Changing a minibinder against Salmonella subtilase cytotoxin subunit B

The target was subunit B of the subtilase cytotoxin from Salmonella, the glycan-binding part of an AB5-type toxin. The site spanned several strands, the neighbouring loops and a short helical stretch. The binder was an 89-residue miniprotein. All structures and binding effects here came from computed predictions rather than measurements.

Target sequence: MKKITSVCALLSLISSFNASAEWTGDYENISYFSHEVISEFHVGQIDGGAYFCIKAVKADGSSSTPLIACSVSNKSVWAPSFKVLLEQARYFYVTEQSVRIYYDHNVWTNQPFVNTFSTNALVGLSSCSSAATDCFGPGKPKSESKRDVEQ

Starting binder: SSEIEEKLDELYKEMVAVMRGDPDAKVEGEEEDIGNPLYYGPGRQKKVNKIRAKMADVEDDLFEERGIDEDDEVAQYNVYQEYENKYLQ

Folding the sequences together gives this model.
Amino acid sequence: MKKITSVCALLSLISSFNASAEWTGDYENISYFSHEVISEFHVGQIDGGAYFCIKAVKADGSSSTPLIACSVSNKSVWAPSFKVLLEQARYFYVTEQSVRIYYDHNVWTNQPFVNTFSTNALVGLSSCSSAATDCFGPGKPKSESKRDVEQ
Amino acid sequence: SSEIEEKLDELYKEMVAVMRGDPDAKVEGEEEDIGNPLYYGPGRQKKVNKIRAKMADVEDDLFEERGIDEDDEVAQYNVYQEYENKYLQ
Repeated sequence: MKKITSVCALLSLISSFNASAEWTGDYENISYFSHEVISEFHVGQIDGGAYFCIKAVKADGSSSTPLIACSVSNKSVWAPSFKVLLEQARYFYVTEQSVRIYYDHNVWTNQPFVNTFSTNALVGLSSCSSAATDCFGPGKPKSESKRDVEQ
Repeated sequence: SSEIEEKLDELYKEMVAVMRGDPDAKVEGEEEDIGNPLYYGPGRQKKVNKIRAKMADVEDDLFEERGIDEDDEVAQYNVYQEYENKYLQ
């Protein structure tokens, strides 16, 4: 009994060293744009792996620098999500619906890739109701609106 | 340039140095550096994330200095683009 208990404790410690997984909802490291439409879609290959990139703009038509984000099949901690993200991004590109787009910036470093697209890894997609102010998905905890209070 | 911008410039330079192959940042199992890698590796990403946490605090100060609201996703993204154009071109 005592010897078995010691082995179980060691196995728990070994398991713990891999518990730190990247999560789309880690709002301290992952940024997002809400109520976007995917306006452009590109698929290609880099370093022997498939990749795709999206370009997105505000659903309400307001002018801004477009969000450009890419998913790469064999690079970064986000690689396991590639197929699911490709499938969902294609669907949202076709439907032109309002979505939330999660990105991790400063991931890609190759030139001219970064100048062509961005440093942003695409790490999540959520739908948005056209009638709701919130999109479905993890997000930054809401704080008191400073705009309304400090005017 | 404000004091806040100077702090952010210094942090960006530190981050880029890690990304571009600080020999002390390389970990076992990373692909061999080929001079223009697409991704700097999971070991270097841990160091980069620590610097990015400091940058996030300084960026919050910069947003406040420039009157950028906490929920103004576009204006914040424009600041990210400003610094990426300076340091990650």

Each step changed the template, meaning the best binder up to that point.

1. Glu31Asp + Glu73Phe seemingly lowered predicted affinity relative to the template. Binder loop residue Glu31 had formed a salt bridge with target Lys75, while Glu73, in helix 3, had paired with target Lys58 and hydrogen-bonded to Ser34. Asp has less reach, and Phe can supply neither polar interaction. The variant had no reliable docking, so the blame could not be divided.

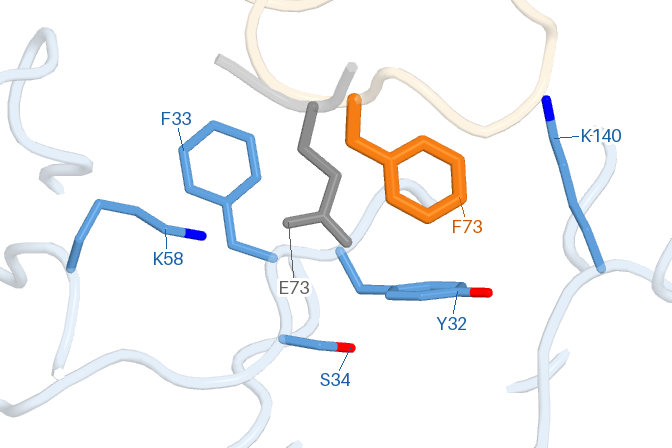
Glu73Phe near target Phe33, Ser34 and Lys58, with the old side chain gray, the new one orange and target residues blue. The close-ups each come from a single predicted structure, whose polar contacts are dashed; the text goes by what most predictions agree on, which may be fewer bonds.

2. With Glu31Lys + Arg52Tyr, predicted affinity fell sharply. Arg52, in binder helix 2, had formed a salt bridge with target Asp104 and hydrogen bonds to the target backbone at Asn29 and His105. Tyr removed that charge, and Lys31 could have repelled target Lys75. The new contacts were too uncertain to read.

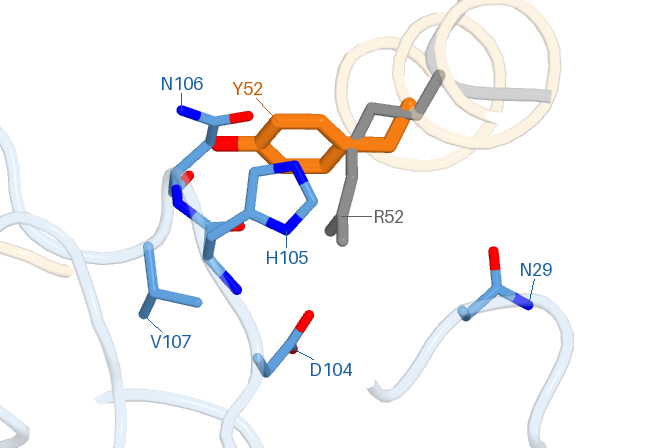
Arg52Tyr near target Asn29, Asp104 and His105.

3. In this binder, Gln45Ser + Arg52Ile greatly reduced modelled binding. Gln45, also in helix 2, had only grazed target Val77 and Asp104. Ile52 offered neither charge nor side-chain hydrogen bonding and seemed the likelier culprit, though the changes came together and no dependable complex emerged.

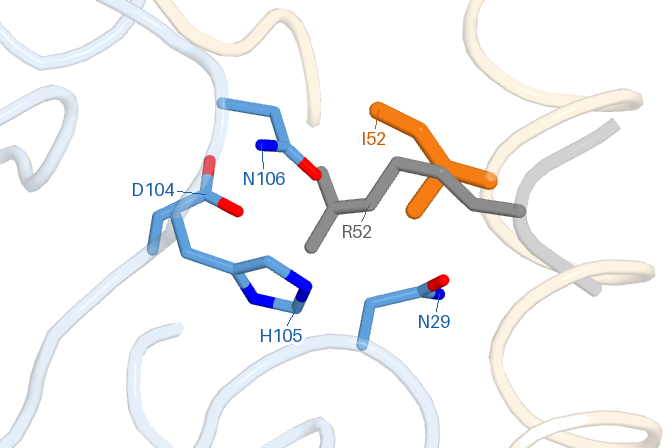
Arg52Ile near target Asn29, Asp104 and His105.

4. Honestly, Arg52Tyr alone looked like a setback in the predictions. Again the binder could not be placed with confidence, plausibly because target Asp104 had lost its positive partner. The drop was smaller than in step 2, suggesting that Glu31Lys had done additional harm there.

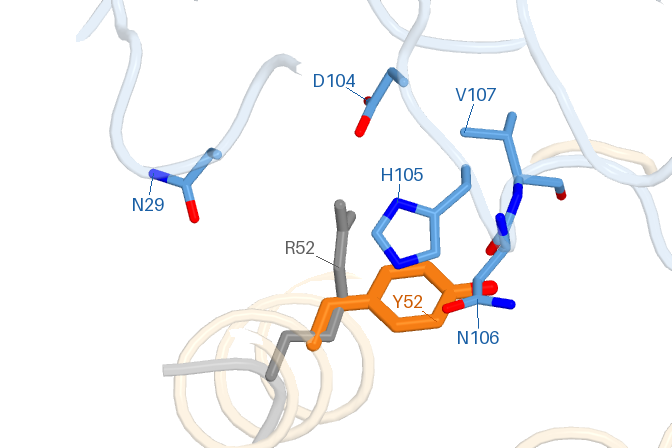
Arg52Tyr near target Asp104, His105 and Asn106.

5. The binder with Gln45Met + Tyr77Ala was predicted to underperform the template badly. Tyr77, in helix 3, had nestled against target Phe33, Thr65, Leu67 and Tyr103 and hydrogen-bonded to Asn120. Ala could hardly fill that space, which probably mattered more than replacing the lightly engaged Gln45. No trustworthy docking was available to check this.

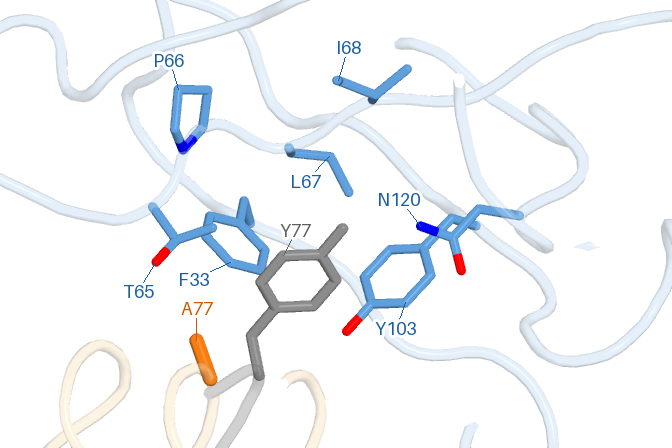
Tyr77Ala near target Phe33, Thr65, Leu67, Tyr103 and Asn120.

6. According to the structural model, Asn36Ser left binding about the same. Binder loop residue Asn36 had hydrogen-bonded to target Asn110 and Gln111, whereas Ser36 bonded to target Asp47 instead. One small polar residue apparently served as well as another, and the template kept Asn36.

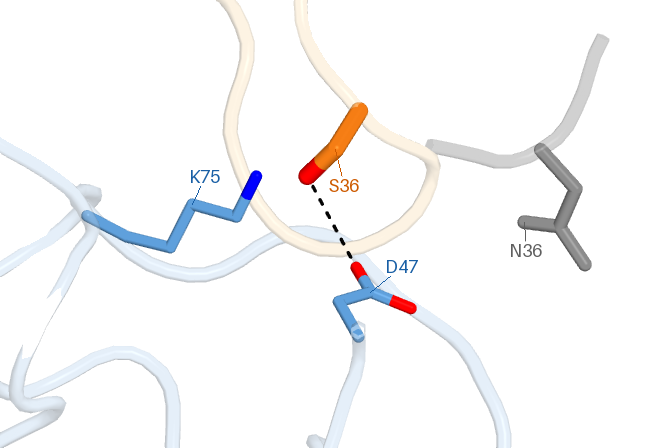
Asn36Ser near target Asp47 and Lys75.

7. Leu38Tyr + Tyr80Gln appeared to lower predicted affinity. Binder loop residue Leu38 had sat among target Ile46, Val72, Trp108 and Phe113, with its backbone bonded to Thr109. Tyr may have been too bulky for that hydrophobic pocket, while Gln80 removed a helix 3 ring that had leaned on target His105. The docking was uncertain, and either change could have been responsible.

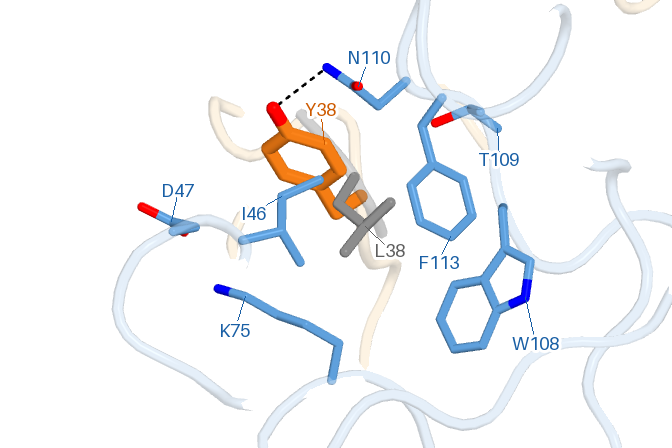
Leu38Tyr near target Ile46, Trp108, Thr109 and Phe113.

8. With Glu84His, expected affinity decreased. Glu84, in binder helix 3, had hydrogen-bonded to target Thr119, but His84 merely brushed Thr119 and Val114. The rigid ring may have fitted poorly, and a new bond from binder Tyr80 to target Ser31 evidently did not compensate.

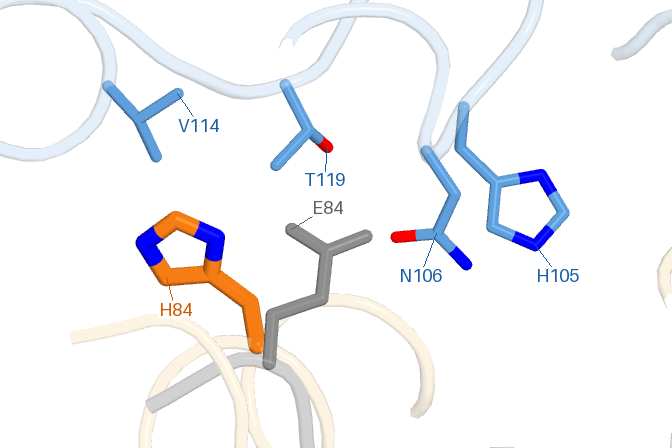
Glu84His near target Val114 and Thr119.

9. In this binder, Asp69Glu did not appreciably alter predicted binding. Neither side chain at this loop position kept a lasting contact with the target, and the charge was conserved. Elsewhere, binder Tyr77 and Tyr80 gained hydrogen bonds while Pro37 and Leu38 lost contacts. The template retained Asp69.

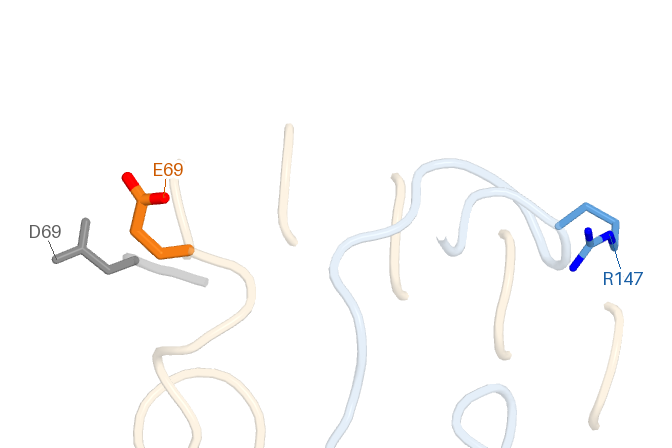
Asp69Glu near target Arg147.

10. Glu84Ser looked like a real improvement in the model and became the template. Like His, Ser gave up the hydrogen bond to target Thr119, and it only skimmed Thr119 and Asn106. Losing that bond therefore could not by itself explain step 8. The contacts did not account for the gain, but a small side chain may have been easier to accommodate than Glu or His.

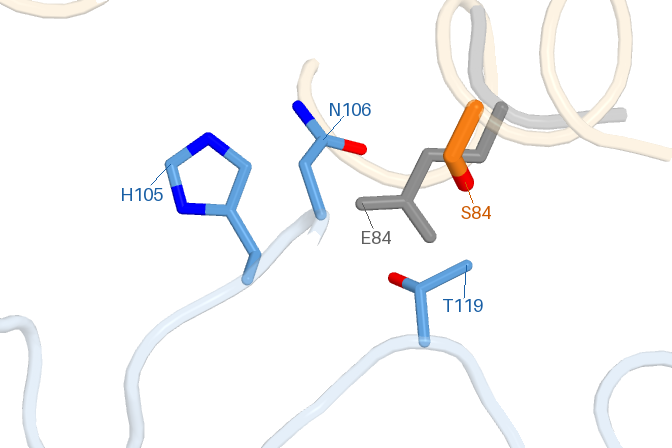
Glu84Ser near target His105, Asn106 and Thr119.

11. The binder with Val74Glu + Tyr77Asp fell far short of the template in predicted binding. In helix 3, Glu74 turned a marginal contact into a hydrogen bond with target Ser64. Asp77 still touched target Phe33 and bonded to Tyr103, but lost Thr65, Leu67 and Asn120. Together with step 5, this suggested that the patch needed a large ring, although Tyr77 was never changed alone.

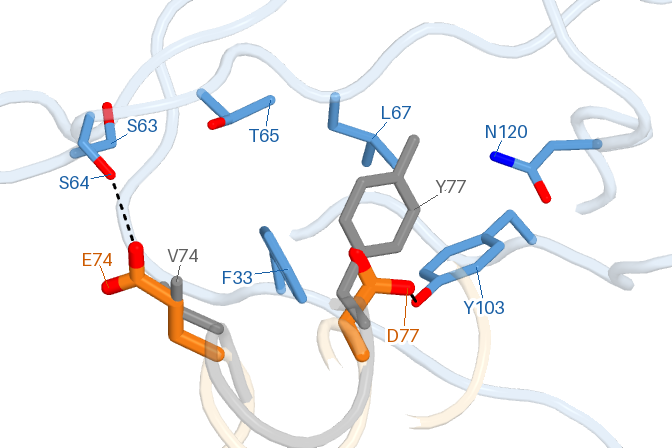
Val74Glu + Tyr77Asp near target Phe33, Ser64, Leu67 and Tyr103.

12. According to the model, Met19Gln decreased binding. Met19, in binder helix 1, had lightly touched target Asn106 and Thr109. Gln19 gained a hydrogen bond to Thr109, while binder Leu88 lost its contact with target Asn106. An amide pays to shed its water, so the new bond may have brought no net benefit.

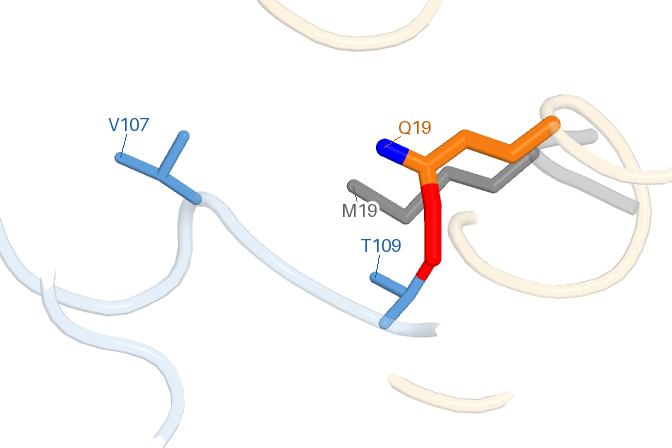
Met19Gln near target Val107 and Thr109.

13. Glu59Asp seemingly left predicted affinity far below the template's. Both side chains at this helix 2 position made only faint contact with target His105, and binder Asn36 lost its bond to the backbone of target Gln111. That hardly explained so large a drop. Asp's shorter reach or lower helix propensity may have contributed.

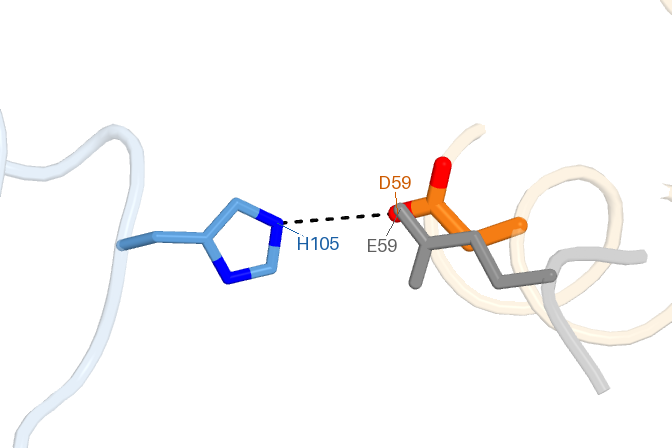
Glu59Asp near target His105.

14. With Gln45Met + Arg52Asn, computed affinity dropped steeply. Gln45 had been at the fringe of target Glu22 and Val77, while Arg52 had still paired with target Asp104. Asn is short and neutral, so the result fitted a need for positive charge at 52. However, no credible docking emerged, and Met45 could not be cleared.

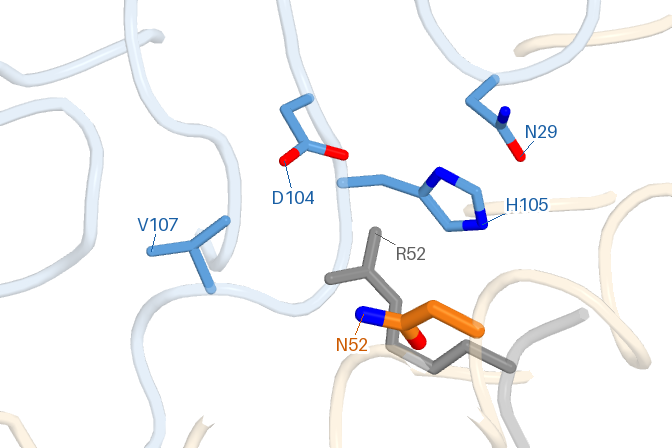
Arg52Asn near target Asn29, Asp104 and His105.

15. In this binder, Arg52Lys + Ala53Glu boosted predicted binding, and both changes entered the template. Lys52 preserved the links to target Asp104 and His105, and also lay against Asn106 and bonded to its backbone. Glu53 just reached target Asn29, where Ala had made no stable contact, and binder Asn49 gained a bond to target Glu22. The slimmer Lys may have fitted better, but neither change was isolated.

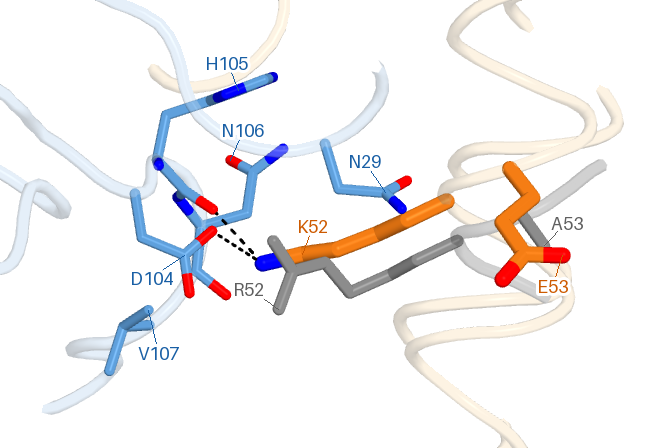
Arg52Lys + Ala53Glu near target Asn29, Asp104, His105 and Asn106.

16. Met19Gln + Lys52Arg looked like a move backward in the predictions. Gln19 again bonded to target Thr109. Arg52 kept the salt bridge and backbone bonds but no longer rested against target Asn106. The binder shifted, and its Asn36 lost contact with target Asn110. Since Met19Gln had already hurt alone, this did not establish that Lys beat Arg.

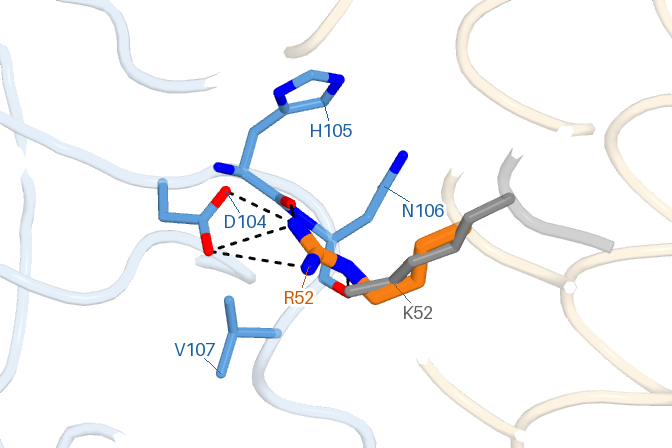
Lys52Arg near target Asp104, His105 and Asn106.

17. The binder with Lys50Glu roughly matched the template in modelled binding. Neither residue at this helix 2 position engaged the target consistently, which probably explained why reversing the charge mattered so little. Lys50 stayed.

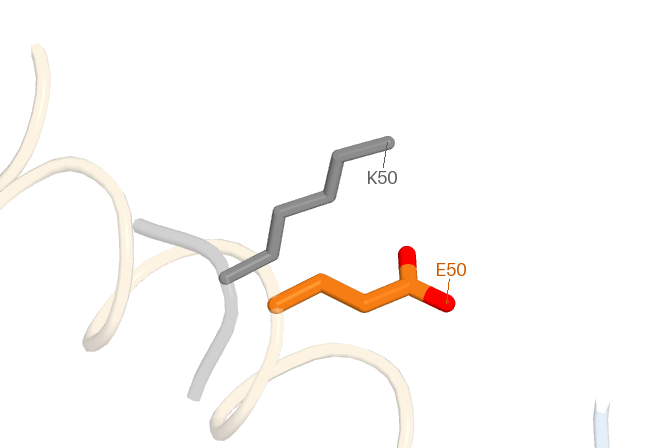
Lys50Glu, with no target residue close enough to be drawn.

18. According to the structural model, Leu38Ile + Glu53Asp increased binding, and both changes were kept. Ile38 held on to target Ile46, Trp108, Phe113 and the Thr109 backbone, lost Val72, and gained Asp47 and Lys75. Asp53 formed a hydrogen bond with target Asn29, which Glu had only grazed, and binder Glu59 now bonded to target His105. A better fit at either changed position could have supplied the gain.

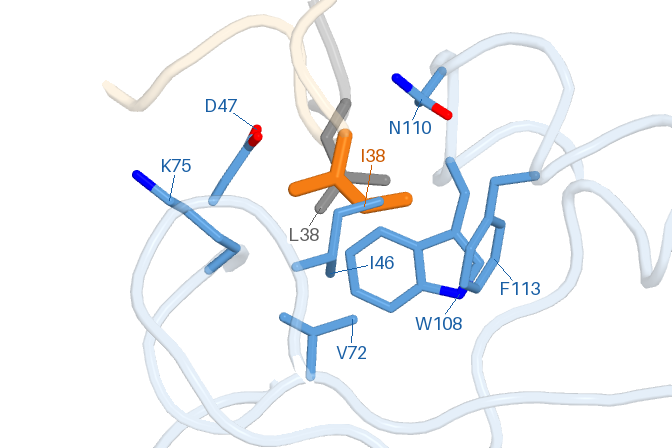
Leu38Ile near target Ile46, Asp47, Trp108 and Phe113.

The best design overall came from step 18 and differed from the start by Leu38Ile + Arg52Lys + Ala53Asp + Glu84Ser. It was predicted to bind far better than the starting binder, with a confidently modelled interface.

Final binder: SSEIEEKLDELYKEMVAVMRGDPDAKVEGEEEDIGNPIYYGPGRQKKVNKIKDKMADVEDDLFEERGIDEDDEVAQYNVYQEYSNKYLQ

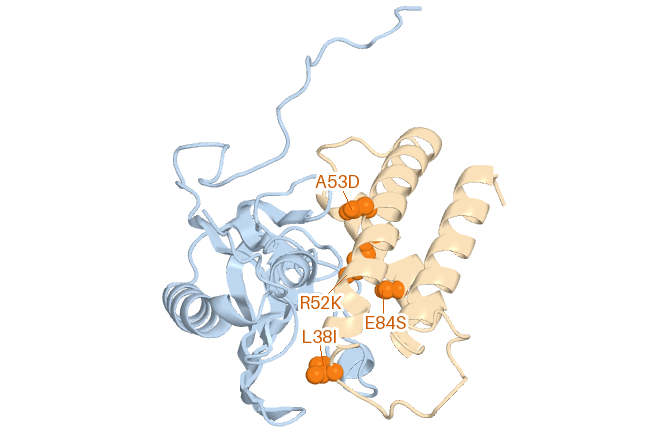
The final complex, with the target pale blue, the binder pale orange and side chains that differ from the start shown as orange spheres.

The predictions favored an interface built around binder positions 38, 52 and 77. Position 38 suited an aliphatic side chain, Ile or Leu, against target Ile46, Trp108 and Phe113, with its backbone bonded to Thr109. Position 52 called for a long, positive side chain facing target Asp104. Position 77 suited Tyr, covering target Phe33, Leu67 and Tyr103 while bonding to Asn120.

Around these, the predictions favored a small Ser at 84, Glu over Asp at 59 and Met over Gln at 19. The best design also used Asp53 against target Asn29, Glu73 against target Lys58 and Ser34, and Tyr80 against target His105, though none was tested alone. Positions 36, 50 and 69 tolerated the substitutions tried.

The models argued against neutral residues at 52 and His at 84 and, less directly, against small residues at 77, Tyr at 38 and Lys at 31. They also cautioned against trusting a new hydrogen bond on its own, since several variants gained one and were still predicted to bind worse.